# Editing a nanobody against an integrase SAM-like N-terminal domain

The site posed a problem of mixed chemistry. Its helices and loops set aliphatic and aromatic side chains among serines, an asparagine and aspartates, so a binder had to cover greasy surface without stranding polar groups. The target was a bacterial integrase SAM-like N-terminal domain-containing protein, and the binder was a nanobody (VHH). Every structure and binding outcome described here was computed, and none was measured.

Target sequence: MSKNIYRGPFKDNLQSYIELKRAVGYKFDTEESNLERFDRFMLQKHPEATALTKEIVLDWCNKKTYEARANQLCRASLIRQFGKYLDSIGIEAYVIPKGYYESFLFRTKRFSSGLEQDISPFA

Starting nanobody: EVQLVESGGGLVQTGDSLRLSCAASGSGVSTGLMAWFRQAPGKQRELVARVKANGDTGYADFAKVRFTISRDTAKQTVYLQMSSLRPEDTAVYYCAVFTARGGYWGQGTQVTVSS

Here is the predicted structure of the unmutated complex.
Amino acid sequence: MSKNIYRGPFKDNLQSYIELKRAVGYKFDTEESNLERFDRFMLQKHPEATALTKEIVLDWCNKKTYEARANQLCRASLIRQFGKYLDSIGIEAYVIPKGYYESFLFRTKRFSSGLEQDISPFA
Amino acid sequence: EVQLVESGGGLVQTGDSLRLSCAASGSGVSTGLMAWFRQAPGKQRELVARVKANGDTGYADFAKVRFTISRDTAKQTVYLQMSSLRPEDTAVYYCAVFTARGGYWGQGTQVTVSS
């Protein structure tokens, strides 16, 4: 097992978030990889941040050149959940609304009525 | 750096009540999130309840009616009041604190509910 691999301003929070998810049974491998990219983004663009501001979240979530829409949605969902975690431990965090980037998609009645309940310990 | 001490577990009968306590000390505890988890033999650890520093609570579905989490901010002690206990509540109960510097877990306290 490796030690904390994160180096950015949220390094300790990223580590504890992943440890929590794995402790309650999530494999969380893909999510860990995406959070490593987020850590590098923070180190490069916002190294002195003390809060997960709206500006930072939207900068992270902006569609990258040649990025598929599905990948953008995954990045948004992941940072939304991480933002909820930060808020629950007293760190200022913008929690991007569910479906923020899905406004370009027609939603069925099933999708709107079947929004996943957030039953994590941080909802 | 953060120390957690759980207590209050034991053997009880179906229908009984039990109060768990977890005293937390160390840097960052006062602004951290406190929570109770449980793990039955052979099962995955699961959230029971959590309480934020501002007093906001949240519960797993199975706990919403029968369990109450509370927090004494002066002592930084979290409690889990369990009522109407059932055999399926038998588990090791773990206190946890998540702070800006990391997450910390207690050693656990056994709760056994006999029929």

Numbering runs sequentially along each chain and follows no antibody scheme. Each mutant was made from the best design so far and compared with it.

## L33Y and T99N

Together, L33Y in CDR1 and T99N in CDR3 were predicted to be very harmful. Binder Leu33 had packed against target Ser88 and Phe122, while binder Thr99 grazed target Asn13 and Ile89. The mutant could not be placed reliably. Tyrosine may have been too bulky, but neither edit was isolated.

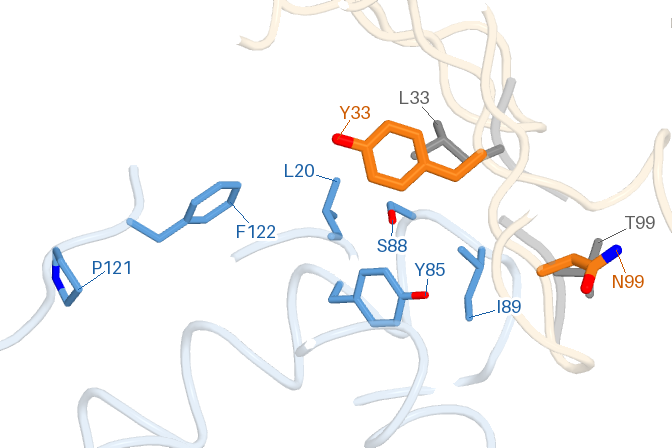
L33Y and T99N near target Ser88, Ile89 and Phe122, with old side chains gray, new ones orange and target residues blue. These views use one predicted model apiece and draw its polar contacts as dashes; only those that persist from model to model count as bonds in the text.

## G102V

Predicted affinity fell steeply with G102V. This CDR3 glycine had only brushed target Asp12 and Ser16, yet valine left the binding mode uncertain. A branched side chain may have crowded that polar surface or restricted the loop's backbone.

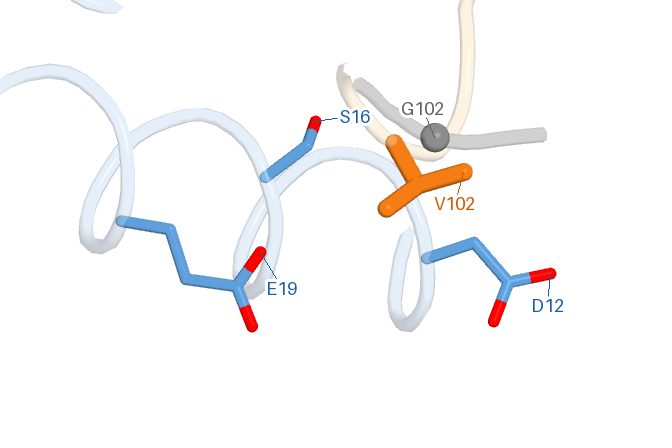
G102V overlaid on the earlier pose, beside target Asp12, Ser16 and Glu19.

## G32N

G32N in CDR1 improved predicted binding and was carried forward. Glycine had skimmed target Ile89, and asparagine added only a light touch on Ser88. The gains lay elsewhere: binder Leu33 and Ala53 now packed on target Ile89, and Ala53 made a backbone-to-backbone hydrogen bond with target Ser88. The edit probably helped by reseating the neighboring residues.

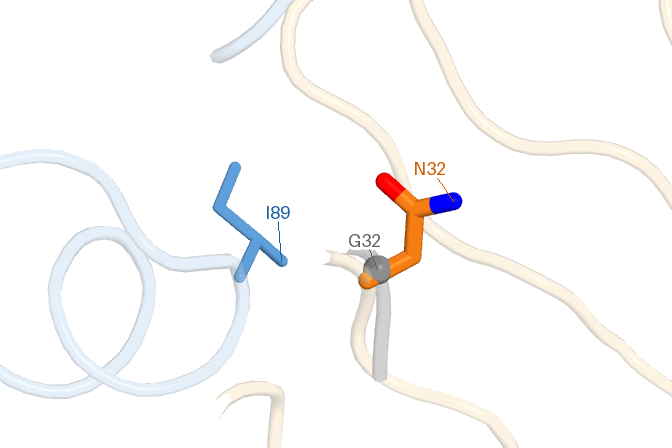
G32N beside target Ile89.

## N32R

Predicted binding was greatly reduced by N32R. Asparagine had rested lightly against target Ser88 and Ile89, and arginine gave no dependable arrangement. A long, charged side chain perhaps fitted poorly beside the isoleucine, where the smaller, neutral residues had been accommodated.

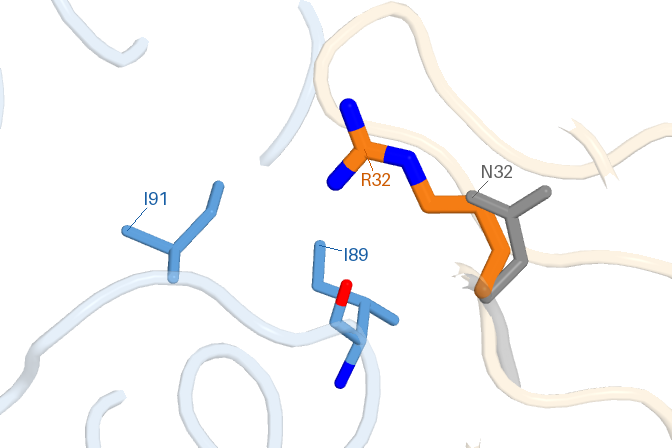
N32R overlaid on the earlier pose, near target Ile89 and Ile91.

## A53D

A53D in CDR2 was predicted to be harmful. Alanine had packed on target Ile89 and hydrogen-bonded to the Ser88 backbone. Aspartate kept no steady contact, and binder Leu33 also lost its hold on Ile89. The cost of burying a carboxylate against a hydrocarbon side chain likely pushed this edge away.

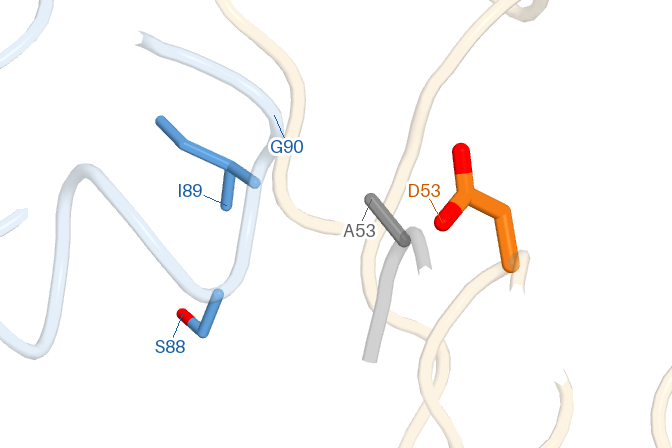
A53D near target Ser88, Ile89 and Gly90.

## F98Y and G103S

The CDR3 pair F98Y and G103S was predicted to diminish binding severely. Binder Phe98 had packed against target Leu20 and Tyr85, with binder Gly103 just reaching target Ser16. No convincing complex emerged. Each edit added a hydroxyl near the interface, and this mutant could not separate their effects.

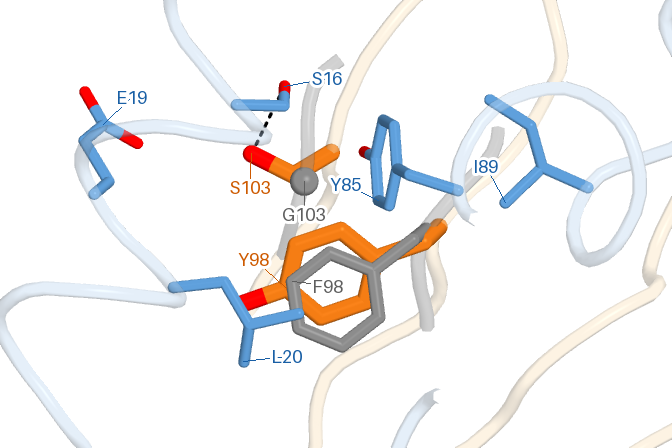
F98Y and G103S near target Ser16, Leu20 and Tyr85.

## R101Y

With R101Y, also in CDR3, predicted affinity dropped sharply. Arginine had made only glancing contact with target Asp12, but tyrosine left the nanobody without a well-defined position. Losing a positive charge near that acid may have mattered, although so faint a contact hardly explained the size of the drop.

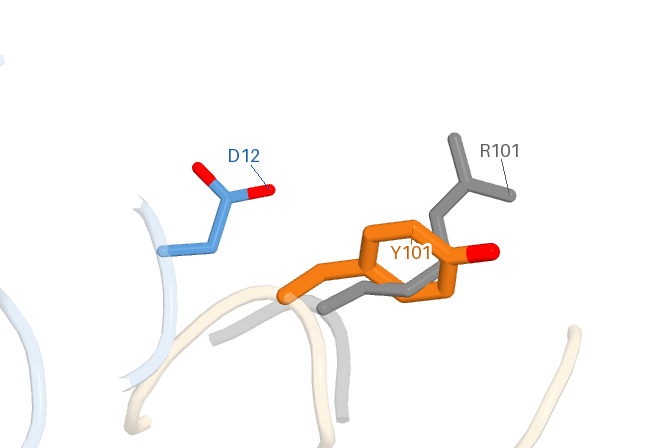
R101Y overlaid on the earlier pose, beside target Asp12.

## K52S

K52S in CDR2 reduced predicted binding. Both lysine and serine packed on target Ser88, so the contacts offered no clear cause. The lysine's salt bridge to target Asp87 in the starting design was already absent, though its reach or longer-range attraction may still have been useful.

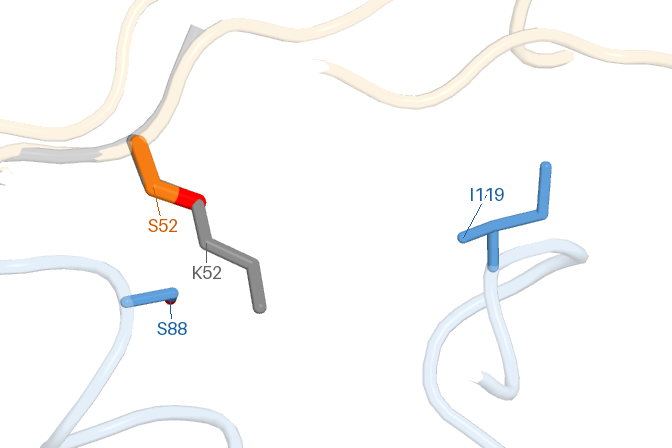
K52S near target Ser88 and Ile119.

## L33D

L33D was predicted to be strongly harmful. Leucine had been lying against target Ser88 and Ile89, and with aspartate no orientation could be trusted. A short, charged side chain was presumably a poor substitute for hydrocarbon at this packing position.

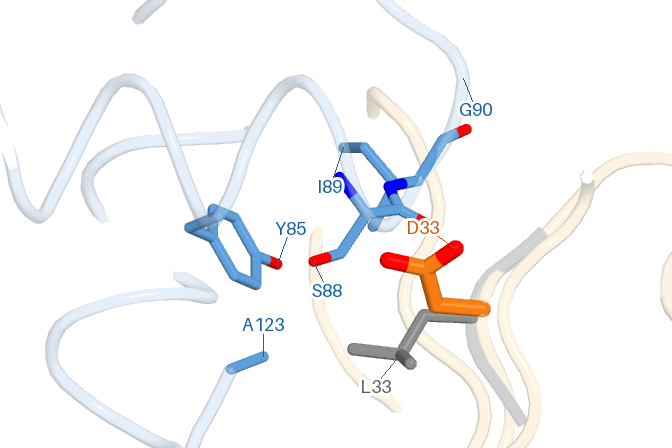
L33D overlaid on the earlier pose, near target Tyr85, Ser88 and Ile89.

## F98Y

On its own, F98Y greatly reduced predicted binding. Phenylalanine's packing on target Leu20 and Tyr85 gave way to an unresolved interface. The extra hydroxyl may have lacked room or a hydrogen-bond partner there. This edit was enough to account for the earlier loss with G103S, leaving the serine's own effect unknown.

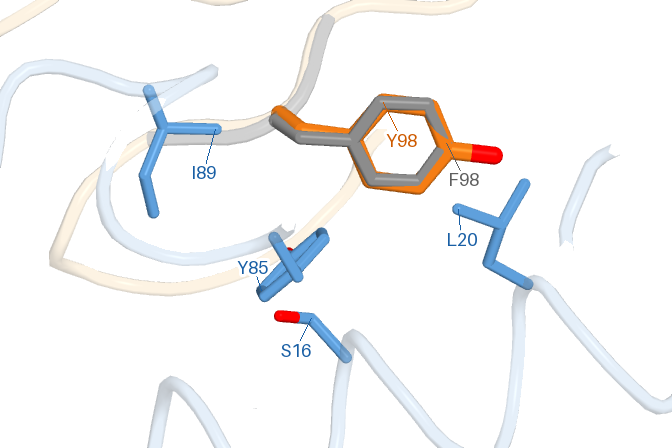
F98Y near target Leu20, Tyr85 and Ile89.

## L33R

Predicted affinity fell a long way with L33R. Replacing the leucine that covered target Ser88 and Ile89 again produced no credible complex. Since both charges had now fared badly, the likely difficulty was burying a charge of either sign.

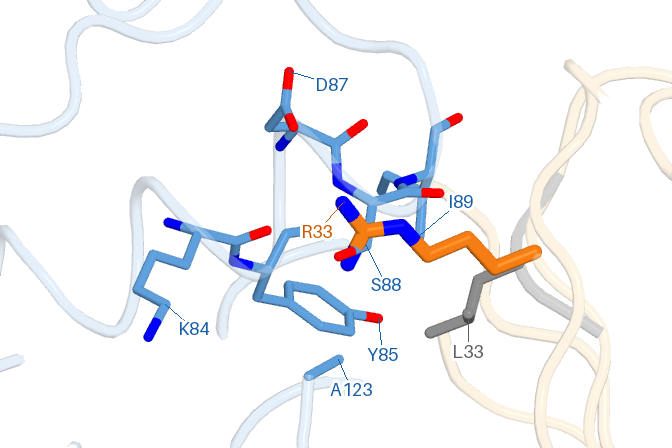
L33R overlaid on the earlier pose, near target Asp87, Ser88 and Ile89.

## T31L

T31L in CDR1 was predicted to boost binding, and the mutant became the best design so far. Threonine and leucine both just brushed target Ile89 and Gly90. More hydrocarbon near the isoleucine may have helped, but the contacts showed no change to explain the gain.

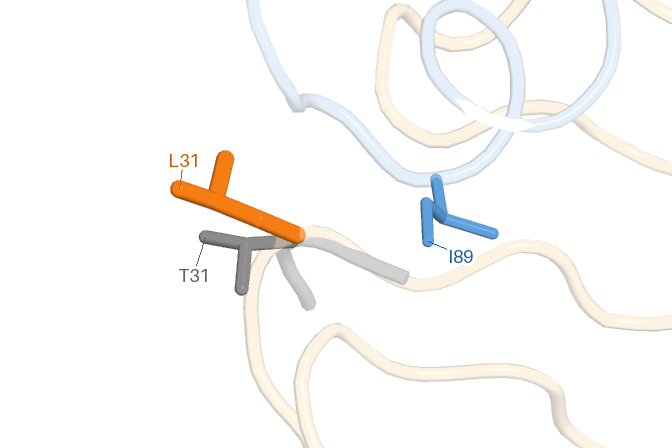
T31L beside target Ile89.

## G103P

G103P was predicted to be very harmful. The CDR3 glycine had sat at the margin of target Ser16, and the proline mutant found no reliable seat. Proline restricts backbone angles and removes an amide hydrogen, so it may have distorted the base of the loop.

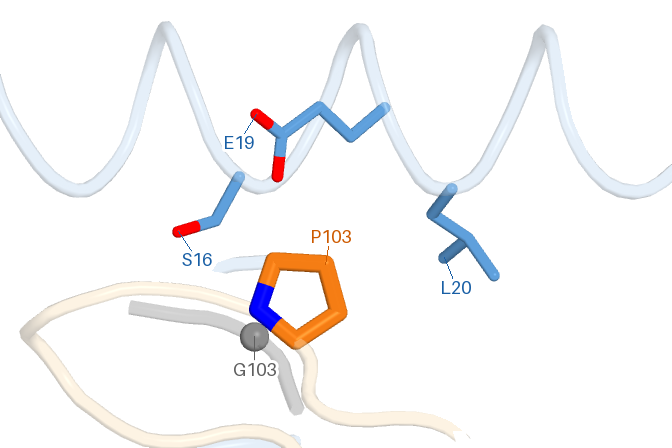
G103P near target Ser16, Glu19 and Leu20.

## L33I

Predicted binding was heavily reduced by L33I. Leucine by then packed on target Ser88, Ile89 and Phe122, whereas its isomer gave no trustworthy complex. Hydrophobicity alone was evidently insufficient, and branching next to the backbone probably put bulk in the wrong place.

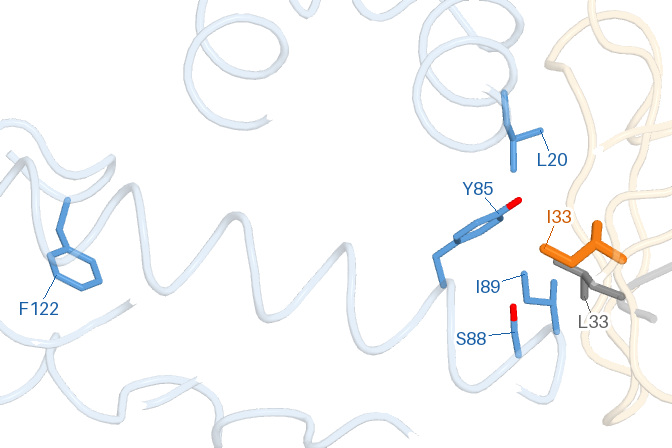
L33I near target Ser88, Ile89 and Phe122.

## K52H and T99Y

Combining K52H and T99Y made predicted affinity fall steeply. Binder Lys52 had packed on target Ser88, and binder Thr99 had lightly met target Asn13 and Ile89. The mutant's placement was uncertain. Either new ring could have crowded the interface, and the lost charge could also have contributed.

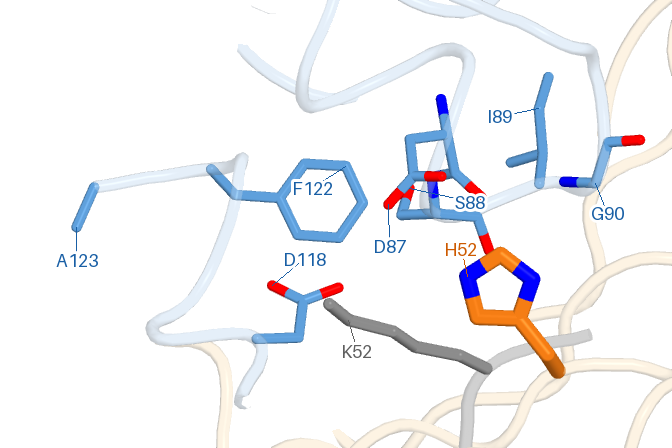
K52H near target Asp87, Ser88 and Ile89.

## A100R

Predicted affinity rose with A100R in CDR3, and the edit was retained. Like alanine, arginine hydrogen-bonded through its backbone to target Asn13 and packed on Ile91. Those unchanged contacts did not explain the gain, although the longer side chain could plausibly cover more of the isoleucine while keeping its charged tip exposed.

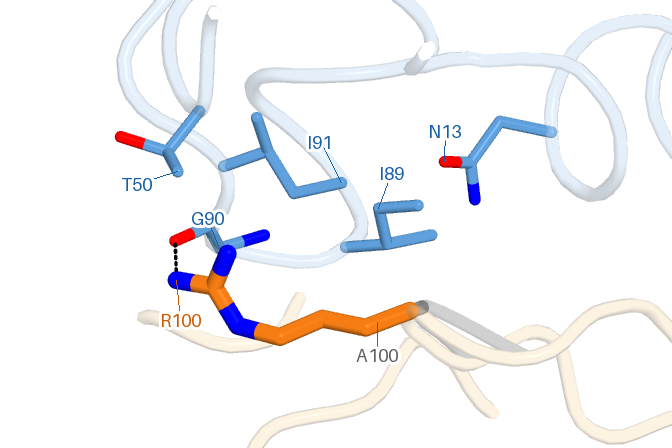
A100R near target Asn13, Thr50 and Ile91.

## L31G and F98G

L31G with F98G was predicted to diminish binding drastically. Binder Leu31 had only skirted target Ile89, while binder Phe98 had packed on target Leu20 and Tyr85. With both side chains gone, no clear binding mode remained. Losing the ring seemed the likelier cause, but the edits were not separated.

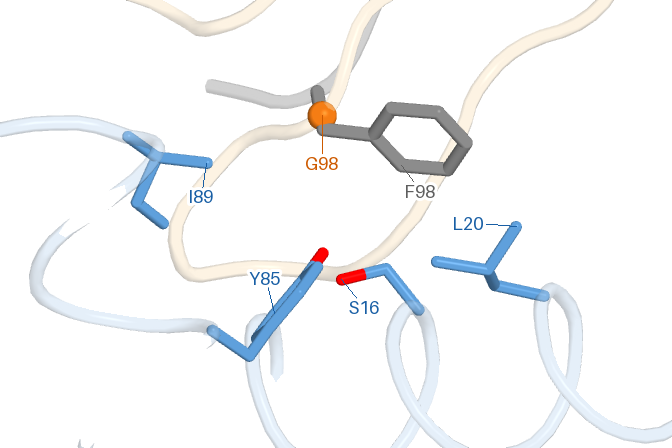
F98G overlaid on the earlier pose, near target Leu20 and Tyr85.

## L33V and R100L

Predicted binding was much reduced by L33V and R100L, and the nanobody adopted a different pose. Binder residue 33 left target Ser88, Ile89 and Phe122 for Ala23 and Val24. Binder residue 100 gave up target Asn13 and Ile91 for Val24 and Tyr26. The new hydrophobic contacts apparently could not replace the old fit, and neither edit could be blamed individually.

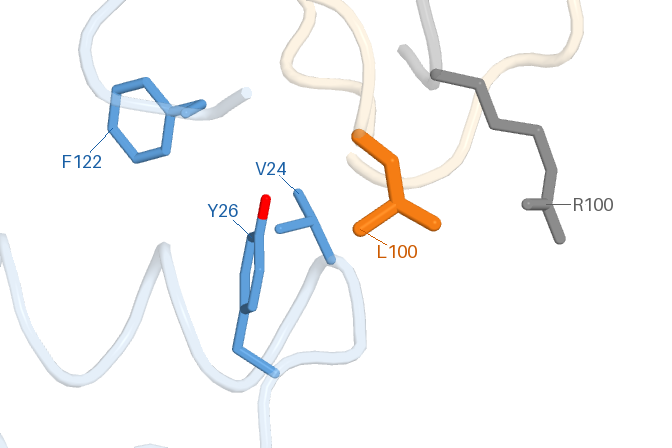
R100L near target Val24, Tyr26 and Phe122, with the earlier binder superimposed on the mutant's pose.

## N32G and L33M

N32G and L33M together were predicted to be helpful, and both were kept. Methionine preserved leucine's packing on target Ser88, Ile89 and Phe122, while the restored glycine grazed Ser88 and Ile89 as asparagine had. In the binder's framework, Gln44 gained a hydrogen bond to the backbone of target Ala23 and packed on Val24. A flexible, unbranched methionine may have let the nanobody settle more closely, but the credit belonged to the pair.

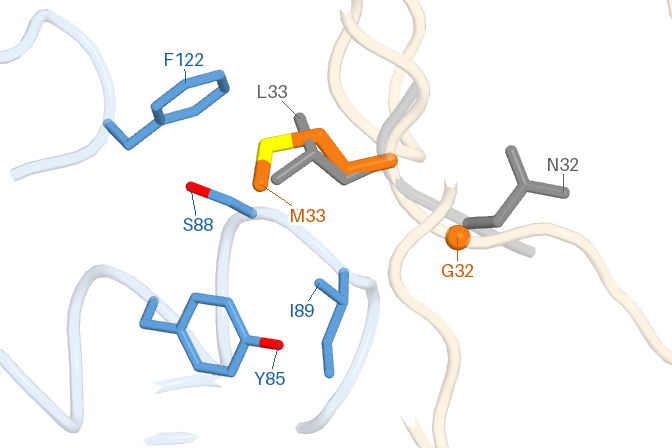
L33M and N32G near target Tyr85, Ser88, Ile89 and Phe122.

## The final design

That mutant was the best overall, with a confidently modelled interface and predicted binding far better than at the start. It carried T31L, L33M and A100R, with position 32 back at glycine.

Final nanobody: EVQLVESGGGLVQTGDSLRLSCAASGSGVSLGMMAWFRQAPGKQRELVARVKANGDTGYADFAKVRFTISRDTAKQTVYLQMSSLRPEDTAVYYCAVFTRRGGYWGQGTQVTVSS

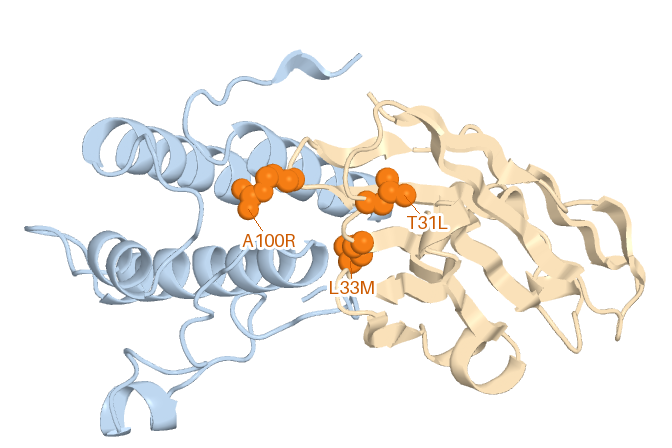
The final complex, with the target pale blue, the binder pale orange and side chains that differ from the start as orange spheres.

## What this target wants from a binder

The predictions favored a hydrophobic center with backbone hydrogen bonds around it. Binder position 98 was best served by phenylalanine against target Leu20 and Tyr85. Position 33 suited methionine or leucine, both nonpolar and unbranched near the backbone, against target Ser88, Ile89 and Phe122. Binder Ala53 supplied a small nonpolar group beside target Ile89 and a backbone bond to Ser88.

In CDR3, binder Thr99 and Arg100 bonded through their backbones to target Asn13 in the final model. Arginine was preferred to alanine at 100, where it packed on target Ile91 and also bonded to the Thr50 backbone. At the binder's margins, the predictions favored Leu31, a small neutral residue at 32, Lys52, Arg101 and glycines at 102 and 103.

Several unedited binder residues also carried the modelled interface. Phe37, Gln44, Arg45 and Trp105 in the framework covered target Leu20, Ala23, Val24 and Gly25 between them. Binder Leu47 packed on target Pro121, whose backbone accepted a hydrogen bond from binder Arg50.

The predictions disfavored arginine at binder position 32, charge or branching near the backbone at 33, aspartate at 53, an added hydroxyl at 98, and valine or proline in place of the CDR3 glycines. Similar chemistry did not guarantee a similar fit, and even residues that scarcely reached the target could strongly affect predicted binding.